# Mutating an antibody against Azospirillum peptidase S24

The target was peptidase S24 from Azospirillum: MQWPLPVIARPCPVIQVEALVSAGFPSPAADYVEGRIDLTEVLVPHPSSTFTLRVVGHSMVRAGIHDGDFAIVDRSLVARHDDVVVAALDGELVCKRLLRRSGRVYLVAESDDPAYRPIEVTDRDSFEIWGVVTATIRMHRR

The starting antibody Fv, with its heavy chain (HC) and light chain (LC) each numbered sequentially: VH: QVQLVQSGAEVKKPGASVKVSCKASGYTSKNYYIHWVRQAPGQGLEWMGYIELRFGIAKYNEKFKGKATMTSDTSASTAYMELSSLRSDDTAVYYCARMTGVEYQMDYWGQGTTVTVSS VL: DIVMTQSPSTLSASVGDRVTITCKASQSIRDELAWYQQKPGKAPKLLISDADDLQSGVPSRFSGSGSGTEFTLTISSLQPDDFATYFCQQSIIKPITFGQGTKLEIK

A model of the two together, with the target as the first chain:
């Protein structure tokens, strides 16, 4: 597992292409409406509190988070029900879904592997929600 | 033991500004969120927003955007809230409160700061 | 915004009585509700989190129940120290909102 790294945020404007919806069929790029977005503003709205880490393992595959993905983690956010979080448990960072159920808080894997069991967050264990995962980036090609 | 100690009462004229402080003491490193809640005379409680102390990042109730500015001084374990362009209906007690756990629960409160806006 | 409506607005009761205060949310908040006690001139005090989870140091005569949109705070046998104003609070979505309060007075 790689340690979380702080994000260095610089403007990254890119062209956002929108499909021509009224025509009902795909068209060449000449028919597209173009605009610009800043990927840094989209992905990193709070640069000073945002970190990346490399996902290791398969515990979150049903959430679309795979081994080798980059997780964008904001440490300034309050964790809520259904958030994907990075938690510190026994000195180890883990990525889990935070669920509230019957007044209790659980950290659960999103996997079909039955070896991943829910972890109940008690007062002793709950002190270490390290951050909230706001995005994941999966690289398909360089 | 955890304490939130707020700055003293303020009397201001309309159009002025005021900056309220909230110093946390007795903390361990796990309590990074300070909420601000106001209570106008004879009224209920109204959530204004919170600030994350380490990074100085605030989240506002939309009602108070432009009126309130929340800042922090992490080295002093202190949160600040500045109210601008004061009006008589800004007269209220302003509380800071900390949150523990994973949700918006306010388990420790400051003593409150009374801000009175009068001509 | 989620509107939190408490009933009654004022409740008169005697020491030893059992009282119930109701809080209704304008939409489901699951169990993400807190109860606070406030005495005149003092800050609110958290009594119950997550609808039914009693905070440390709060007397066992206080209890909470409910889920979804309807919640209750019950005091099983009133003591002189319990005369105060009580607020419910939802935390499921921002802005965080409070009920208008229920003032519990001595009869």
């Amino acid at each position: 597992m790689q340690w979380p790294l702080p994000v260095i945020a610089r403007p990254c404007p890119v062209i956002q292409v929108e499909a021509l919806v009224s025509a009902g069929f795909p068209s060449p790029a000449a028919d597209y409406v173009e605009g610009r977005i800043d990927l840094t503003e989209v992905l990193v709205p709070h640069p000073s509190s945002t970190f990346t880490l490399r996902v290791v393992g398969h515990s979150m595959v049903r959430a679309g988070i795979h081994d080798g993905d980059f997780a964008i983690v904001d440490r300034s956010l309050v964790a809520r029900h259904d958030d994907v979080v990075v938690a510190a448990l026994d000195g180890e960072l883990v990525c889990k879904r935070l669920l509230r159920r019957s007044g209790r808080v659980y950290l659960v894997a999103e996997s079909d592997d039955p070896a991943y069991r829910p972890i109940e967050v008690t007062d002793r264990d709950s002190f270490e929600i390290w951050g909230v995962v706001t995005a994941t980036i999966r690289m398909h090609r360089r | 033991q955890v304490q939130l100690v707020q700055s003293g009462a303020e009397v201001k004229k309309p159009g002025a500004s005021v900056k309220v402080s909230c110093k946390a003491s007795g903390y361990t490193s796990k309590n990074y969120y300070i909420h601000w809640v106001r209570q106008a005379p004879g009224q209920g409680l109204e959530w204004m927003g919170y600030i994350e102390l380490r990074f100085g990042i605030a989240k506002y109730n939309e009602k108070f955007k432009g009126k309130a500015t929340m800042t922090s001084d992490t080295s002093a374990s202190t949160a600040y809230m500045e109210l601008s362009s004061l009006r008589s209906d800004d007269t209220a007690v302003y509380y800071c409160a900390r949150m523990t756990g994973v949700e918006y629960q306010m388990d420790y409160w400051g003593q409150g700061t009374t801000v009175t806006v009068s001509s | 915004d989620i509107v939190m409506t408490q009933s009654p607005s004022t409740l008169s009761a005697s020491v030893g009585d059992r009282v119930t205060i109701t809080c209704k949310a304008s939409q489901s908040i699951r169990d993400e509700l807190a109860w606070y006690q406030q005495k005149p001139g003092k800050a609110p005090k958290l009594l119950i989190s997550d609808a039914d989870d009693l905070q440390s140091g709060v007397p066992s005569r206080f209890s909470g129940s409910g889920s979804g949109t309807e919640f209750t705070l019950t005091i099983s046998s009133l003591q002189p120290d319990d005369f105060a104003t009580y607020f419910c609070q939802q935390s499921i979505i921002k802005p965080i909102t409070f009920g208008q309060g229920t003032k519990l007075e001595i009869k």

Every structure and every statement about binding here came from computation, not from experiment.

Mutant 1. LC R30K, in CDR-L1, left predicted affinity about the same. The arginine had rested against target H81, while the lysine found no steady partner. Elsewhere, HC K30 picked up a contact with target E128. The H81 contact seemed dispensable, at least with the positive charge preserved, and the starting design remained the baseline.

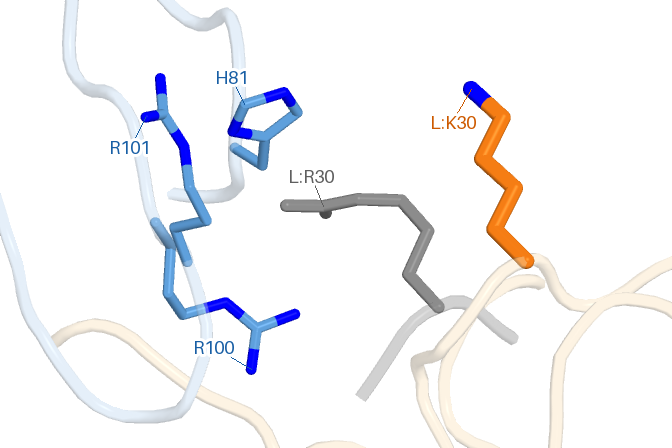
LC R30K near target H81, R100 and R101, with the old side chain in gray, the new one in orange and target residues in blue. Only one of the repeated predictions is pictured each time, with dashes for its possible hydrogen bonds; the discussion ignores those that don't recur across predictions.

Mutant 2. With HC R54Q, in CDR-H2, predicted affinity fell sharply. The arginine had hydrogen-bonded to the backbone of target R75, despite the nearness of their positive charges. Glutamine removes that repulsion, but it is shorter and may have been unable to reach the backbone. The mutant could not be placed reliably on the target, so this remained a guess. The baseline kept its arginine.

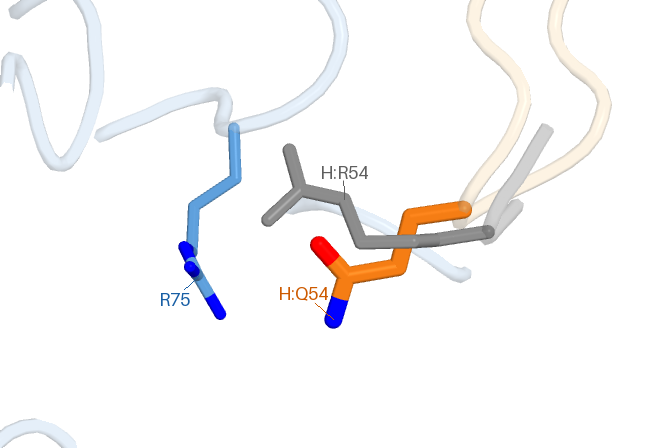
HC R54Q beside target R75.

Mutant 3. LC R30S gave much lower predicted affinity and was dropped. No dependable model of the complex emerged. Losing the arginine's contact with target H81 was an unlikely explanation, since lysine had lost it at no clear cost. Together, the two mutants suggested that this position needed length or positive charge, though the contacts did not show why.

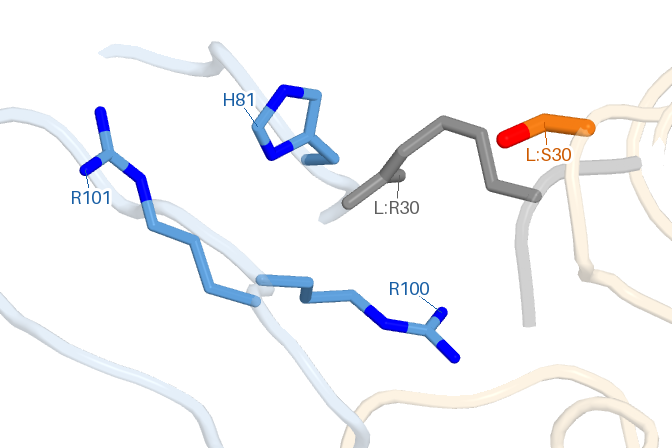
LC R30S with target H81, R100 and R101.

Mutant 4. HC K30T, I57V and V102L, one in each heavy-chain CDR, together sent predicted affinity far lower. In the baseline, HC K30 lay against target F127, HC I57 against target H46 and S76, and HC V102 against a hydrophobic patch of target L98, V105 and I129. Leucine may have crowded that patch, or threonine may have fallen short of F127. With no trustworthy pose and three simultaneous changes, the cause stayed open, and none was kept.

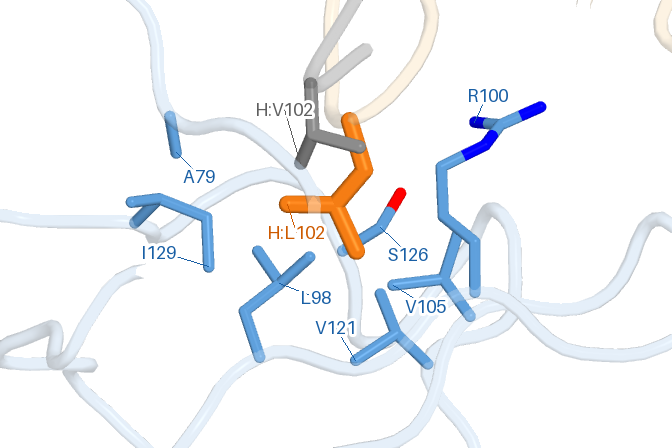
HC V102L overlaid on the baseline's pose, among target residues including L98, R100, V105 and I129.

Mutant 5. After LC K94E, in CDR-L3, predicted affinity rose. The lysine had made no lasting contact, whereas the glutamate formed a salt bridge with target R80. Putting a negative charge in place of a positive one near that arginine was the likely benefit. HC K30 and Y50 also gained hydrogen bonds to the backbones of target R124 and V78, respectively, while HC Y33 lost touch with target S76 and HC K59 lost its bond to target H46. This mutant became the baseline.

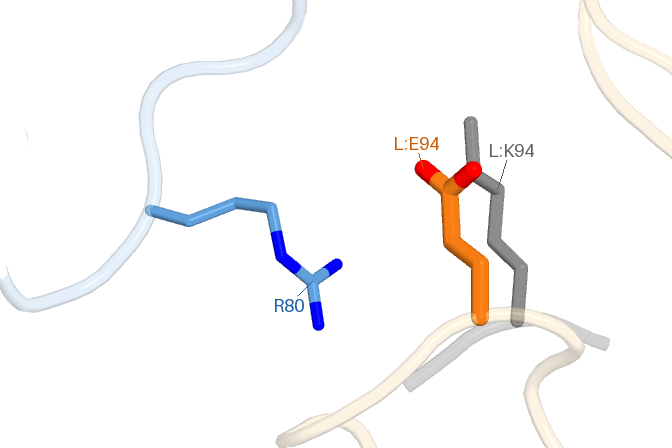
LC K94E beside target R80.

Mutant 6. Combining HC I57V in CDR-H2 with HC M99W and G101Q in CDR-H3 gave higher predicted affinity. Valine kept the isoleucine's contacts with target H46 and S76. Tryptophan packed against target V78, which methionine had only grazed. Glutamine, like the glycine before it, hydrogen-bonded to the backbone of target A79, and it also reached target I129, which HC V102 gave up. New hydrogen bonds joined HC K30 to the backbone of target D125, and the HC E103 backbone to target R100. Fuller packing by CDR-H3 plausibly helped, though no single mutation could take the credit. All three were carried forward.

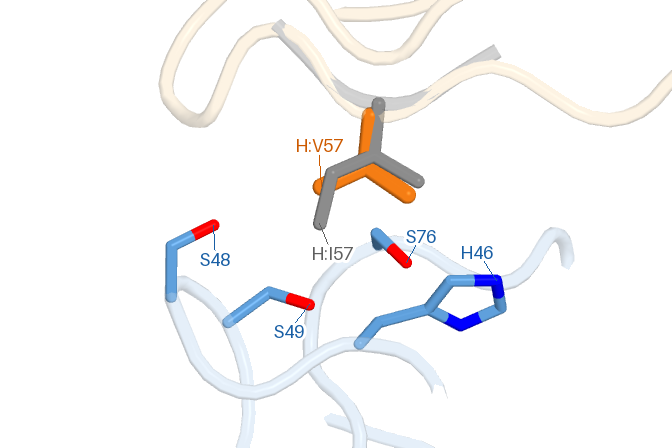
HC I57V with target H46, S48, S49 and S76.

Mutant 7. HC Q101L came with LC S91I and E94R, and predicted affinity fell steeply. The binding pose became uncertain, leaving only the old contacts as clues. HC Q101 had bonded to the backbone of target A79, which a leucine side chain cannot do. The LC S91 backbone had bonded to target R80, and LC E94 had formed a salt bridge with it. An arginine facing R80 was a plausible source of repulsion, but it was not tested alone. The baseline stood.

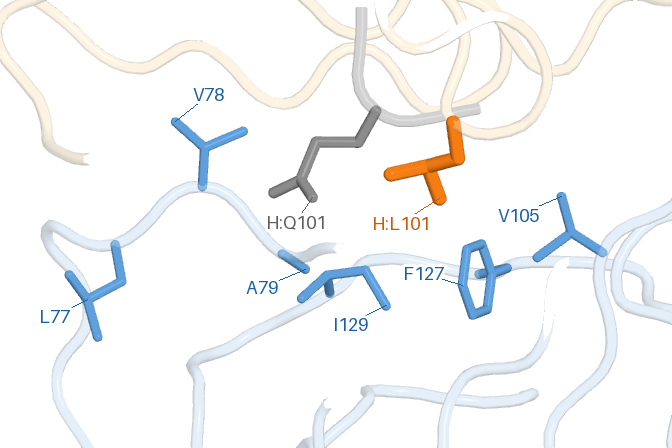
HC Q101L among target L77, V78, A79, V105, F127 and I129.

Mutant 8. With HC K30T, R54K and Y104A plus LC R30S, predicted affinity was far lower. No convincing pose was found. In the baseline, HC K30 had bonded to the target backbone at R124, D125 and F127, and HC R54 had engaged target R75 and E128. LC R30 had contacted target H81 and R100. HC Y104, in CDR-H3, had covered target A79, R80 and R100, a surface too broad for alanine. LC R30S had already been damaging alone, but any of the four could have contributed, and all were discarded.

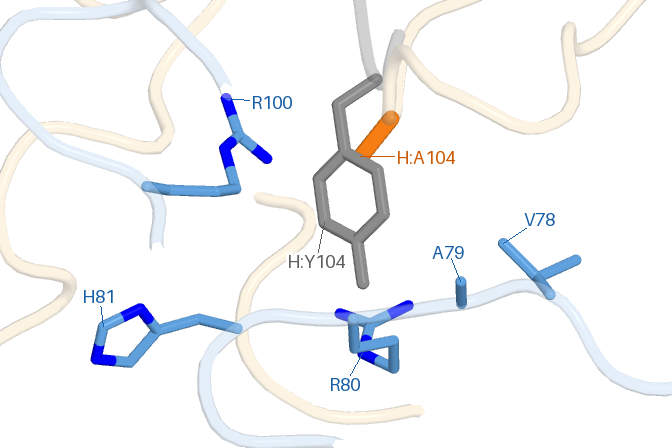
HC Y104A with target V78, A79, R80, H81 and R100.

Mutant 9. LC I96E, in CDR-L3, made little difference to predicted affinity. Isoleucine had no regular contact, while glutamate lay against target R80 and formed a salt bridge with it. HC Y50 also reached target L77. However, HC K30, R54 and V102 lost hydrogen bonds to target F127, R75 and R100, respectively. Those losses may have offset the gain, or R80 may have had little use for another acid alongside LC E94. The mutation was not kept.

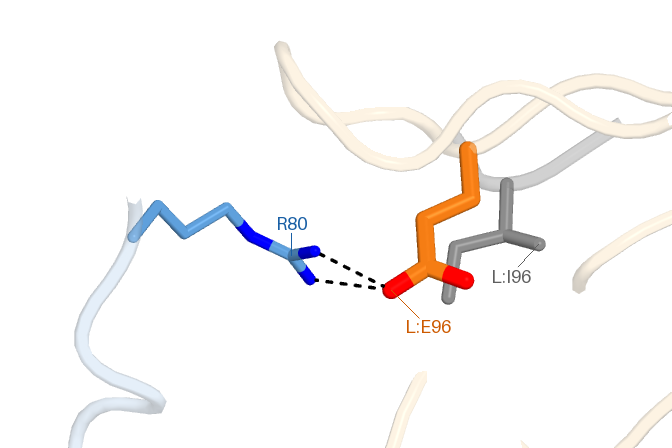
LC I96E beside target R80.

Mutant 10. HC Y33F and W99Q were paired with LC E32Q and D53Y, and predicted affinity rose. In CDR-H1, phenylalanine gave up the tyrosine's hydrogen bond to the target L77 backbone, but kept its packing against target L77 and V78 and added S76. HC Q99 still met target V78, so that contact did not require a large ring. LC Q32 brushed target H81, much as glutamate had. In CDR-L2, LC Y53 settled against target S102 and G103, where aspartate had made no steady contact.

Elsewhere, HC K30 and Q101 gained contact with target E128, and HC V102 with target L98. The salt bridge from HC R54 to target E128 disappeared, as did hydrogen bonds from HC Y50 and E103. The new ring against a loop of small residues was an appealing explanation, but the four mutations were tested only as a set. All entered the baseline.

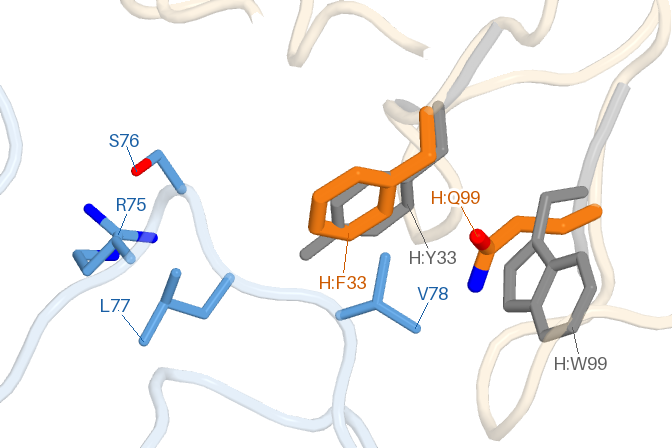
HC Y33F and W99Q with target R75, S76, L77 and V78.

Mutant 11. With LC Y53F, predicted affinity held about level. Phenylalanine covered target S102 and G103 as tyrosine had, suggesting that the ring made this contact and the hydroxyl added little. LC R30 slipped away from target H81 without evident cost. Tyrosine stayed in the baseline.

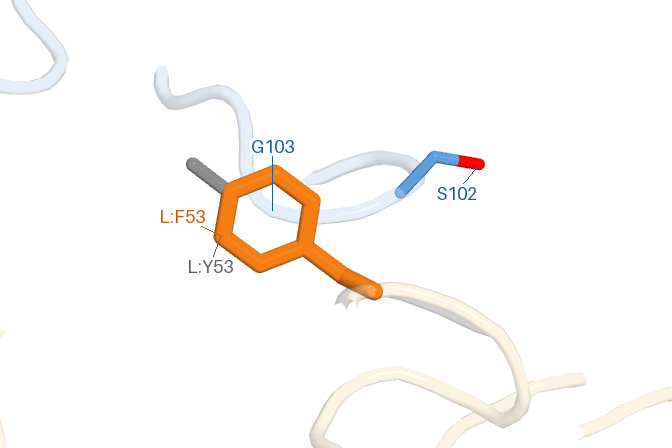
LC Y53F with target S102 and G103.

Mutant 12. LC D31N, in CDR-L1, left predicted affinity essentially unchanged. Aspartate had only skimmed target R101 and S102, and asparagine made no consistent contact, so the charge at this edge seemed unimportant. HC Q101, HC V102 and LC R30 lost packing against target E128, I129 and H81, respectively. The mutation was set aside.

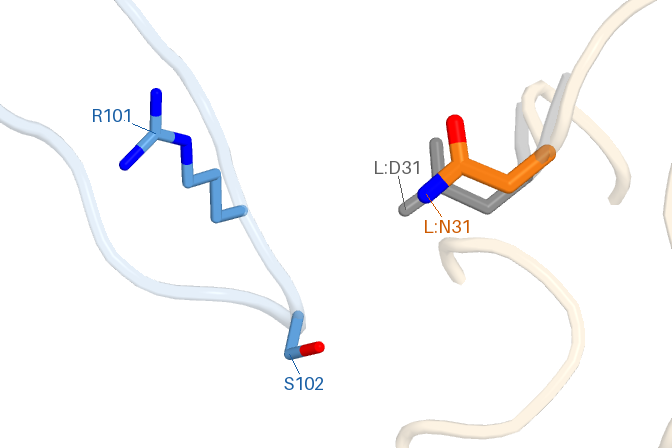
LC D31N near target R101 and S102.

Mutant 13. LC S91Y, in CDR-L3, gave higher predicted affinity and joined the baseline. Serine and tyrosine both hydrogen-bonded to target R80 through their backbone, and the ring added no target contact. HC E103 stopped packing against target R100, and LC R30 against target H81. The contacts did not explain the gain, although the larger side chain may have braced neighboring antibody loops.

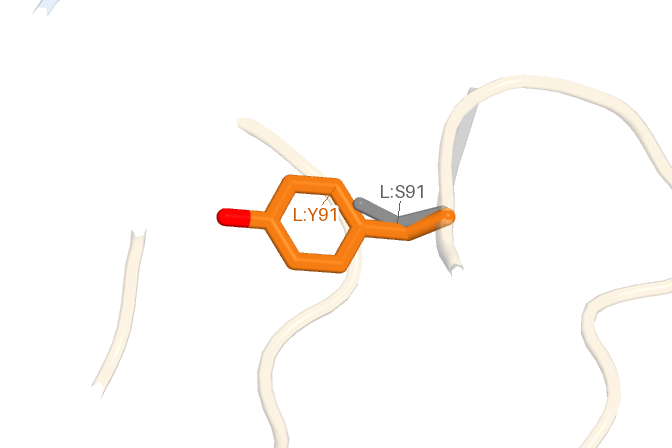
LC S91Y, with no target residue near enough to be drawn.

Mutant 14. After HC V57L, predicted affinity stayed about where it was. Leucine touched target H46 and S76, just as valine and the original isoleucine had. The position appeared to tolerate several branched hydrophobic side chains, and the baseline kept valine.

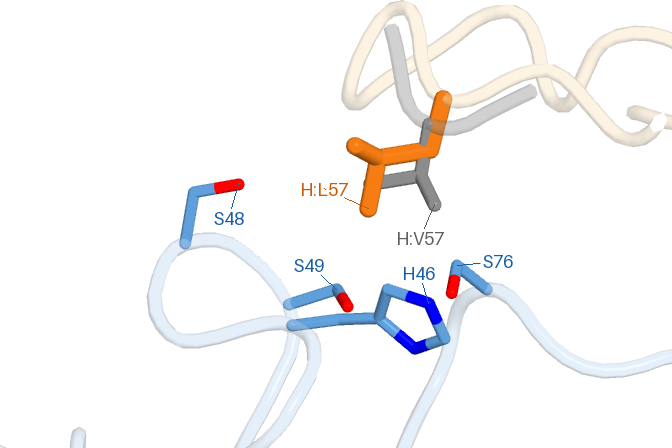
HC V57L with target H46, S48, S49 and S76.

The best design overall was mutant 13, with a confidently modelled interface and far higher predicted affinity than the start. It carried HC Y33F, I57V, M99Q and G101Q, together with LC E32Q, D53Y, S91Y and K94E.

Its sequence was: VH: QVQLVQSGAEVKKPGASVKVSCKASGYTSKNYFIHWVRQAPGQGLEWMGYIELRFGVAKYNEKFKGKATMTSDTSASTAYMELSSLRSDDTAVYYCARQTQVEYQMDYWGQGTTVTVSS VL: DIVMTQSPSTLSASVGDRVTITCKASQSIRDQLAWYQQKPGKAPKLLISDADYLQSGVPSRFSGSGSGTEFTLTISSLQPDDFATYFCQQYIIEPITFGQGTKLEIK

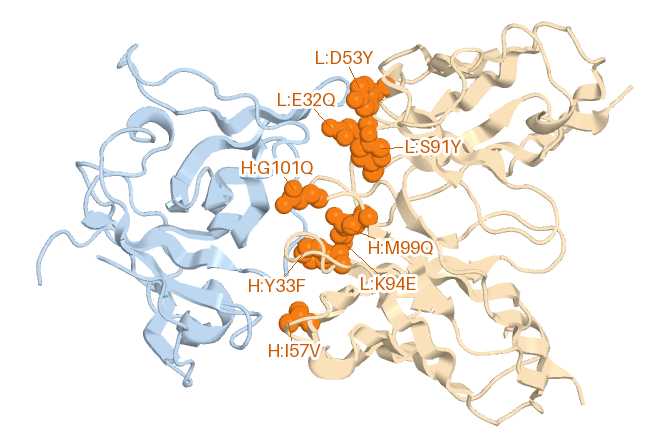
The final complex, with the target in pale blue, the antibody in pale orange and side chains that differ from the start as orange spheres.

Against this target, the predictions favored acids and hydrogen-bond acceptors around two arginines. In the final model, target R80 paired with HC E103 and bonded to the backbones of LC Y91 and I92. Target R100 paired with LC D50 and bonded to HC Q105, LC S49 and the HC V102 backbone. Glutamate at LC 94 helped when introduced, although its salt bridge was absent from the final model, and tyrosine was preferred to serine at LC 91.

The models also favored aromatic rings at HC 33, 50, 55 and 104 along the target loop from R75 to R80, and another at LC 53 over target S102 and G103. Branched hydrophobic side chains suited HC 57 and 102, while glutamines at HC 99 and 101 reached target V78 and I129. Long basic side chains at HC 30 and 54 supplied hydrogen bonds to the target backbone.

The clearest changes to avoid were glutamine at HC 54 and serine at LC 30, where arginine or lysine was favored. Threonine at HC 30, leucine at HC 101 or 102, alanine at HC 104 and arginine at LC 94 were among the suspects, but were tried only in combinations. Adding a further acid beside target R80 brought no predicted gain.